# Mutations in a minibinder against a PTS EIIA type-1 domain-containing protein

The target was a PTS EIIA type-1 domain-containing protein from Bacillota.

Target sequence: MFKFFRRNKSRDILAPMMGKIINIENVPDEVFSQKMVGDGIAIEPTDGIAVAPCDGKIIQIFPTNHAIGIETEEGLQILIHIGIDTVELKGEGFKSYVNKGDYVKAGDKLLEVDLEYLKKNGKSIISPIVITNMELVDSLNKMKGYVKAFSDSIMKINLKAK

Starting binder: MTKLEEEIIKALEEIVKEEELPPVSKHAIVLIKDMAFPLVDFEKYTKEEAVEKIIEIIEKLEEISPDFEKALDLLYKLREKIKQ

Predicted structure:
Amino acid sequence: MFKFFRRNKSRDILAPMMGKIINIENVPDEVFSQKMVGDGIAIEPTDGIAVAPCDGKIIQIFPTNHAIGIETEEGLQILIHIGIDTVELKGEGFKSYVNKGDYVKAGDKLLEVDLEYLKKNGKSIISPIVITNMELVDSLNKMKGYVKAFSDSIMKINLKAK
Amino acid sequence: MTKLEEEIIKALEEIVKEEELPPVSKHAIVLIKDMAFPLVDFEKYTKEEAVEKIIEIIEKLEEISPDFEKALDLLYKLREKIKQ
């Protein structure tokens, strides 16, 4: 019988979308840019496929499929929010591949978004990825530059000792 | 974002902090902002009136999806805090 024990000092958060990392402070929405609900980064995506940035449980899918919450086994909670003011599209241009309660592995497809439809309707495609329970986080290292979904890390997190 | 919108978000965040609510409650703040704020003319209302309008909107959404329960709980707490 194999004994599994977890070393919980560091966790990589992978890019959920391909594109350019944008500092959270530059997101065109004050709730995100002022970190009112958490800290993180954003991505300006080059395609509309969003994948799981980590292993976890889907704890929330917004009714219009533009945002998803994921909880890791350590209890870290991550919100992925596609675009800004995209709820106003009422689900047009979004498709979900997962349901609340599903367990996912990093790289599993979560959402598809029609980026050209967003742009055509005057919406920013800048997509925040934020940790909503920063109280669990000892330190957060944010990456920069262009990233490939799943292949590249966007954040490295050191968790506080329990 | 208007001053009133910012005040409401900050008040919701403070309730989450002061009452030590579960971390998922911050996702509910984003849900309230996304689903209700575009439907409210914040220039027309006082804080109390805006919160009541937001509650009306979220209550209608909760009728068709139970995912709004935490959002409603936060809004009811805010309404009570405003009355004090």

All structures and binding effects described here were predicted by computation, and none is a laboratory result.

## M1Y and L31K

M1Y with L31K was predicted to be strongly deleterious relative to the starting design, which served as the reference. The binder's N-terminal Met1 had rested against target Glu30, and Leu31, in helix 2, against target Phe62. The variant could not be placed reliably on the target. A charged lysine beside that nonpolar ring was a plausible cause, although the tyrosine may also have contributed.

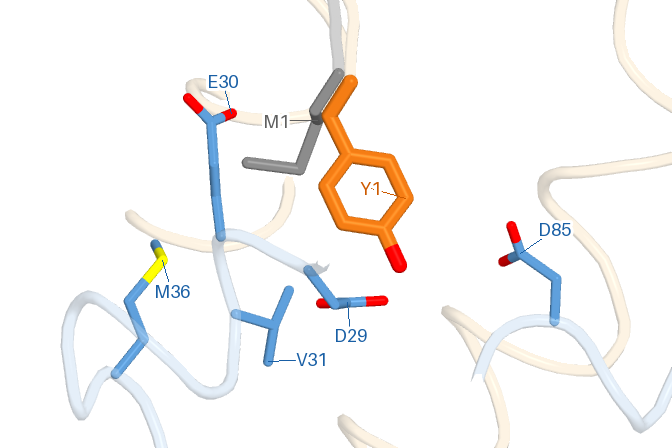
M1Y overlaid on the reference pose near target Asp29, Glu30 and Val31, with the old side chain gray, the new one orange and target residues blue. These views use one predicted model apiece and draw its polar contacts as dashes; the description keeps to bonds found in a majority of the models.

## K26T and I29F

Predicted affinity was much lower with K26T and I29F. Both original helix 2 residues had touched target Val37, with Lys26 also reaching target Thr132, and no dependable binding geometry emerged without them. Threonine is a poor helix former and phenylalanine needs more room than isoleucine, so either could have been responsible.

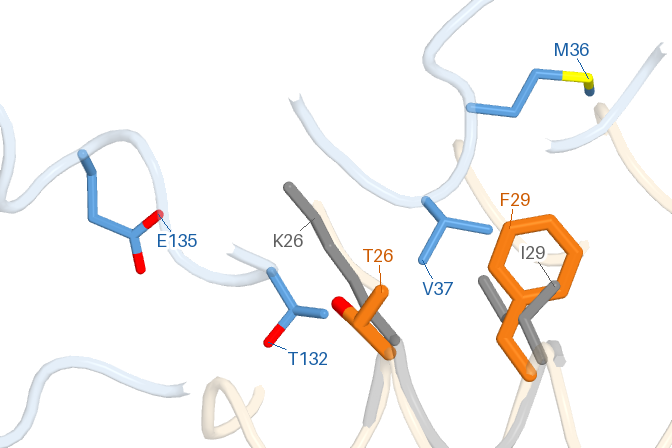
K26T and I29F beside target Met36, Val37 and Thr132.

## L31F and D34R

Combining L31F with D34R was predicted to be highly deleterious. In the reference, binder Leu31 contacted target Phe62, while Asp34, a turn further along helix 2, hydrogen bonded to target His66 and His81 and lay against Val87. The variant's placement was uncertain, but a long, positive arginine seemed a poor substitute for a short carboxylate bridging two histidines.

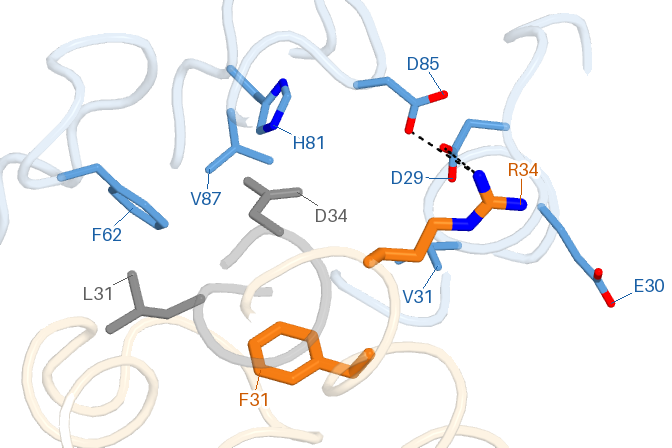
D34R and L31F with target Phe62, His81, Asp85 and Val87.

## V24T

V24T was predicted to be neutral and was not retained. Val24, in the binder loop before helix 2, had touched target Ile59 and formed a backbone hydrogen bond with target Gln77. Threonine, similar in shape but more polar, kept the bond and gave up the Ile59 contact at no evident cost.

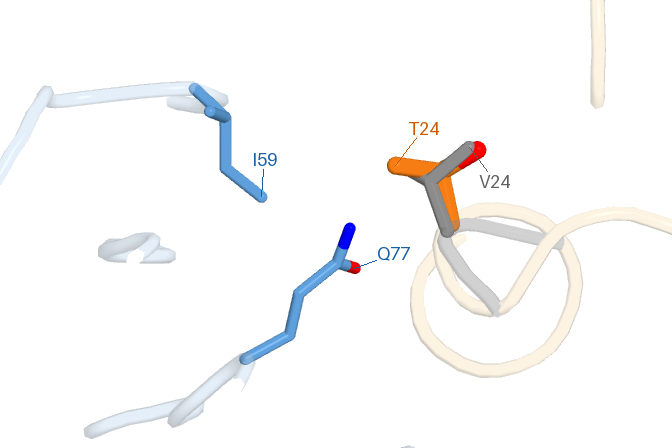
V24T next to target Ile59 and Gln77.

## V24S

With V24S, predicted affinity was essentially unchanged, and the reference stayed. Serine likewise preserved the backbone bond to target Gln77 without reaching Ile59, suggesting that the main chain mattered more here than the side chain.

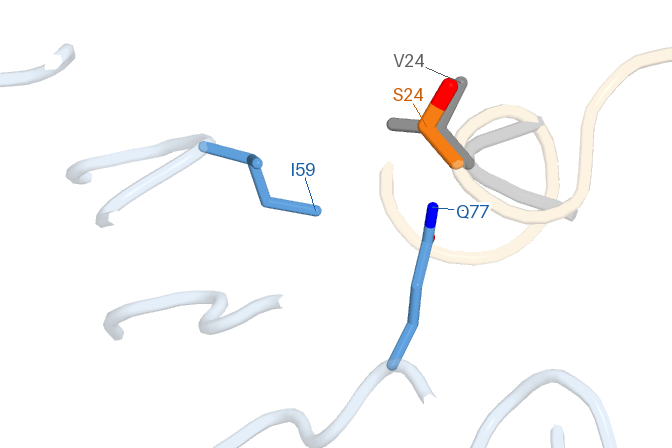
V24S next to target Ile59 and Gln77.

## D34S and P38R

D34S plus P38R lowered predicted affinity sharply. Binder Asp34 had bridged the two target histidines, and Pro38, later in helix 2, had leaned on target Glu88. No trustworthy complex was obtained. Serine probably lacked the reach and charge to replace aspartate, though the arginine's effect could not be separated.

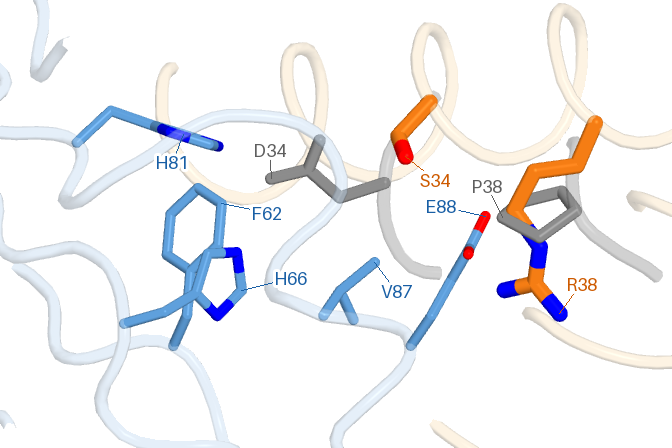
D34S and P38R overlaid on the reference pose, with target His66, His81 and Glu88.

## E6D and D34I

The variant carrying E6D and D34I was predicted to be strongly deleterious. Binder Glu6, in helix 1, had only grazed target Gln34 and Met36. The new binding mode was unresolved, but suspicion fell mainly on isoleucine, whose side chain cannot hydrogen bond to the target histidines.

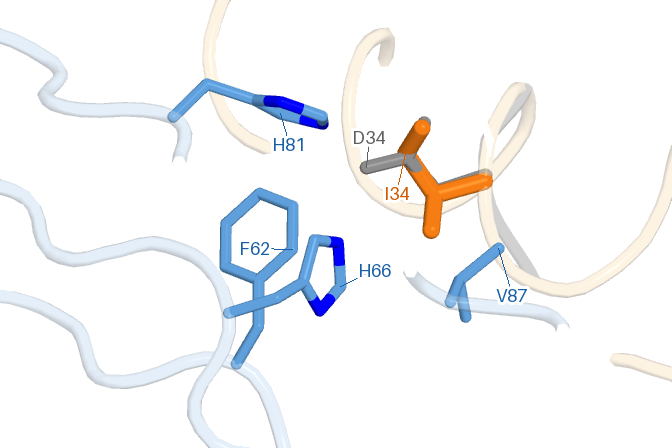
D34I superimposed on the reference pose, near target His66, His81 and Val87.

## V24I and V30T

Predicted affinity fell steeply with V24I and V30T. Binder Val30, in helix 2, had occupied a hydrophobic patch formed by target Val37, Phe62 and Leu79, and the variant found no convincing pose. Since binder position 24 had tolerated two other residues, a hydroxyl in that patch was the likelier problem, although the larger Ile24 was not tested alone.

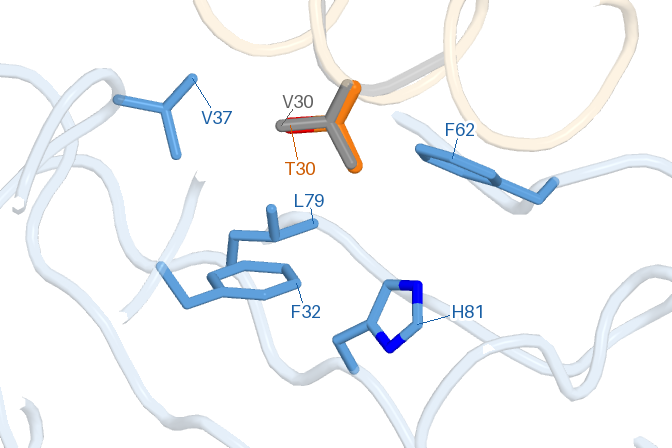
V30T among target Val37, Phe62 and Leu79.

## L31F and P38T

Together, L31F and P38T were predicted to be neutral, and neither was carried forward. Binder Phe31 kept the contact with target Phe62 and added Pro63, while Thr38 still met target Glu88. Elsewhere, binder Asp67 gained packing against target Lys100, and binder Phe68 against target Gln60 and Phe62, without apparent benefit. The tolerance of Phe31 here pointed to D34R as the main liability in the earlier pairing.

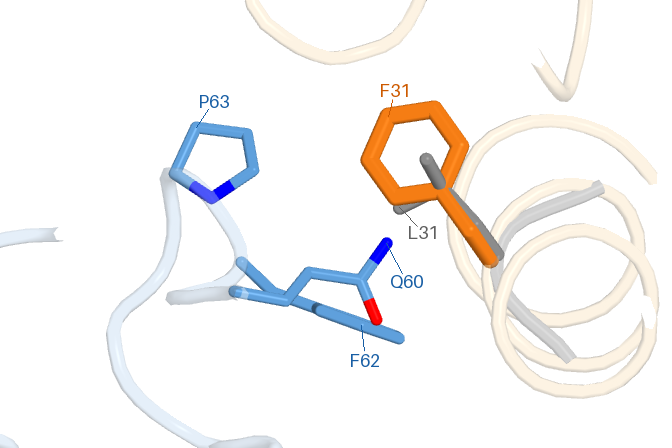
L31F beside target Gln60, Phe62 and Pro63.

## I9M and V30Q

I9M with V30Q gave much lower predicted affinity. Binder Ile9, in helix 1, had contacted target Val31 and Met36, but the variant's contacts could not be assigned with confidence. Like threonine before it, glutamine at binder position 30 offered a polar group to a hydrophobic patch. That was a consistent explanation, though each case included a second mutation.

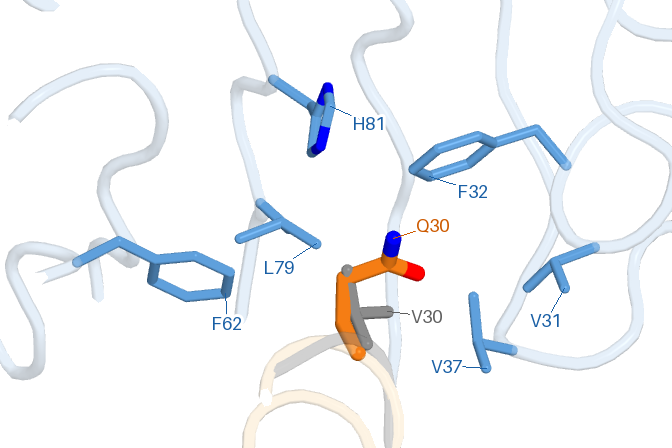
V30Q overlaid on the reference pose, among target Phe32, Val37, Phe62 and Leu79.

## K33N and D34Y

K33N and D34Y were jointly predicted to be highly deleterious. Binder Lys33, in helix 2, had formed a salt bridge with target Asp29 and touched target Val31. The pair removed that positive charge and replaced the histidine-binding carboxylate with a bulky ring. Either change might have explained the lack of a well-defined complex.

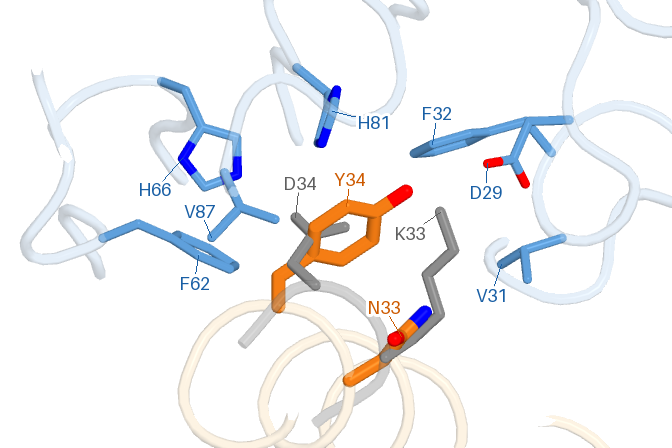
D34Y and K33N with target Asp29, His66 and His81.

## M35Y

M35Y was predicted to be beneficial, and this variant became the reference. Binder Met35, in helix 2, had reached only target Val87. Tyrosine kept that contact, added target Phe62, Pro63 and His66, and hydrogen bonded to both the backbone and side chain of target Thr64. The gain probably arose because its ring covered nonpolar surface while its hydroxyl found polar partners.

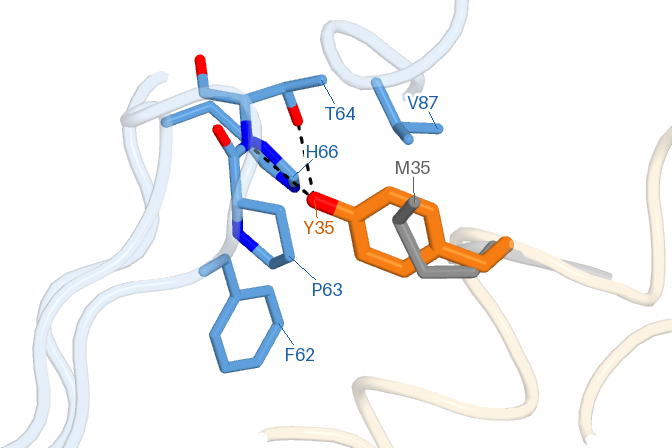
M35Y with target Phe62, Pro63, Thr64, His66 and Val87.

## E6K and K26M

Predicted affinity was higher after E6K and K26M, and both joined M35Y in the reference. Where binder Glu6 had hardly engaged the target, Lys6 formed a salt bridge with target Glu30. Binder Met26 retained the contacts with target Val37 and Thr132 without lysine's charge, and binder Lys33 gained a salt bridge to target Asp85. Better charge pairing, a more hydrophobic contact or both could have accounted for the gain.

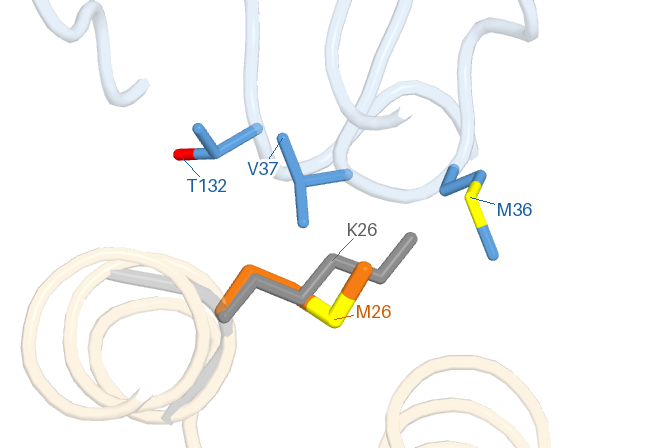
K26M near target Met36, Val37 and Thr132.

## V24G and L31M

V24G combined with L31M was predicted to be strongly beneficial, and both were kept. Binder Gly24 maintained the backbone bond to target Gln77, while Met31 extended leucine's contact with target Phe62 to Gln60 and Pro63. Binder Pro23 shifted from target Gln77 and Asn133 to Glu71. Less favorably, binder Ile9 lost target Val31, and binder Lys70 approached the similarly charged target Lys100. Glycine may have relaxed the loop, and flexible methionine may have fitted the surface better, but their shares of the effect were unknown.

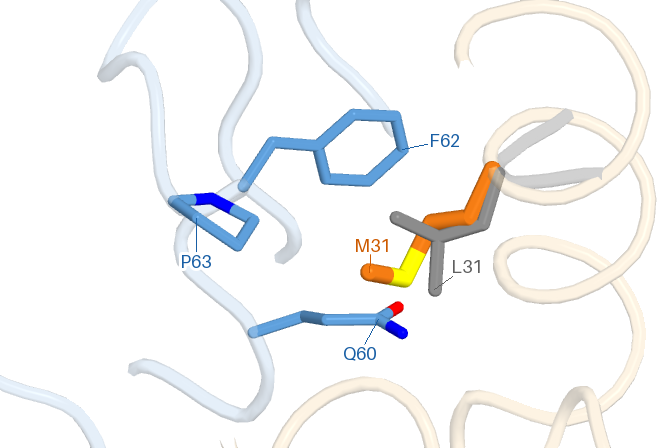
L31M beside target Gln60, Phe62 and Pro63.

## E13W and Y35E

E13W and Y35E brought predicted affinity far below that of the updated reference. In binder helix 1, Trp13 only brushed target Met36, as glutamate had. Binder Glu35 retained target Val87 but lost the tyrosine's other packing and both hydrogen bonds to target Thr64. That loss was the probable cause, and a new salt bridge from binder Lys17 to target Glu135 did not compensate.

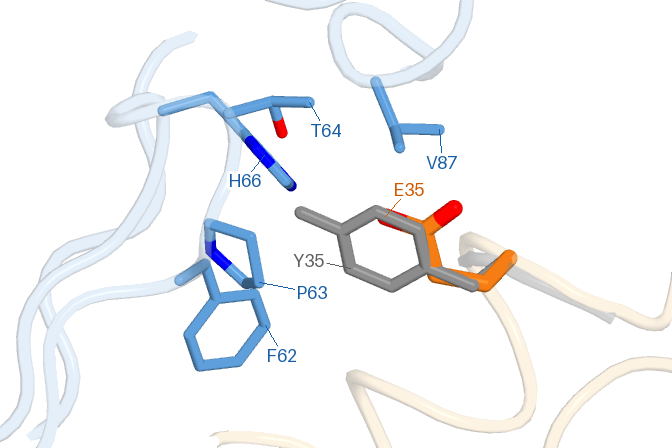
Y35E with target Phe62, Thr64, His66 and Val87.

## M1R and M31F

The pairing of M1R and M31F was predicted to be strongly deleterious and was discarded. Binder Arg1 gained a salt bridge to target Asp29 and still touched Glu30, but lost methionine's backbone hydrogen bond to Glu30 and its contact with target Val31. The bridge from binder Lys33 to target Asp85 also disappeared. Binder Phe31 met the same residues as Met31, so the contacts implicated the N-terminus, although a rigid ring may also have fitted less well than methionine.

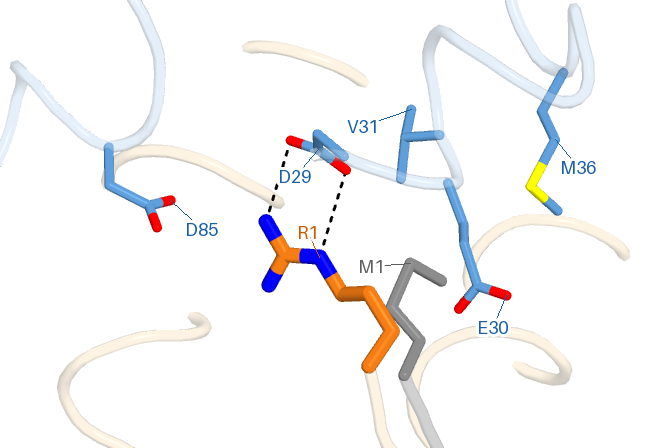
M1R near target Asp29, Glu30, Val31 and Asp85.

## E13V and H27I

E13V with H27I gave higher predicted affinity, and both entered the reference. Binder Val13 only skimmed target Met36 and Val37. In helix 2, His27 had hydrogen bonded to target Gln60 and Thr132 and touched Leu79, whereas Ile27 nestled against target Ile59, Gln60, Phe62 and Leu79. Binder Ile29 lost its contact with target Val37. Hydrophobic packing plausibly outweighed the lost hydrogen bonds, though a contribution from E13V could not be excluded.

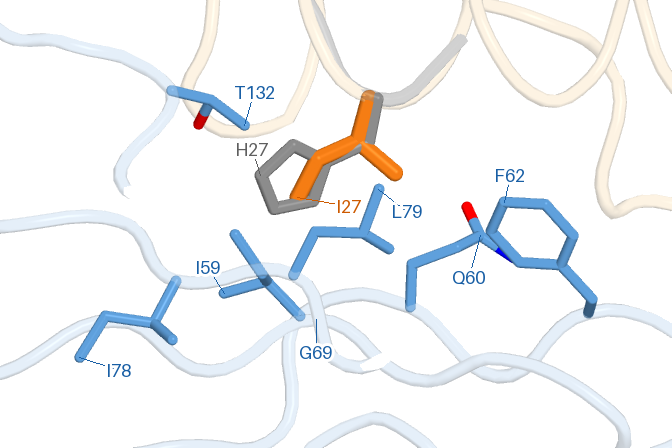
H27I among target Ile59, Gln60, Phe62, Leu79 and Thr132.

## The resulting design and what the predictions favored

The best design carried E6K, E13V, V24G, K26M, H27I, L31M and M35Y. Its interface was modelled with confidence, and its predicted affinity was much higher than at the start.

Final binder: MTKLEKEIIKALVEIVKEEELPPGSMIAIVMIKDYAFPLVDFEKYTKEEAVEKIIEIIEKLEEISPDFEKALDLLYKLREKIKQ

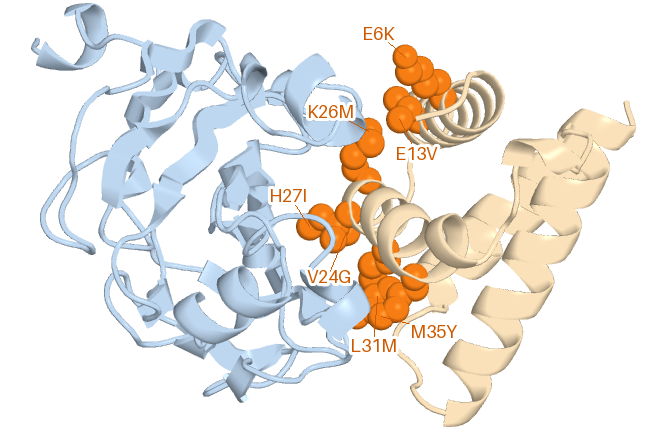
The final complex, with the target pale blue, the binder pale orange and side chains that differ from the start as orange spheres.

The predictions favored an interface carried by binder helix 2, with nonpolar Met26, Ile27, Val30 and Met31 covering the target surface around Val37, Ile59, Phe62 and Leu79. Alongside these, they favored a short carboxylate at binder position 34 for target His66 and His81, and a tyrosine at 35 that could both pack and hydrogen bond to target Thr64. Binder lysines at 6 and 33 complemented target Glu30, Asp29 and Asp85. Small residues sufficed at binder position 24, where the backbone held target Gln77.

The changes to avoid were replacing binder Asp34, making position 30 polar, and putting lysine at 31 or glutamate at 35, along with the pairs K26T/I29F and M1R/M31F. All these warnings came from double mutants, with the most consistent evidence supporting retention of Asp34.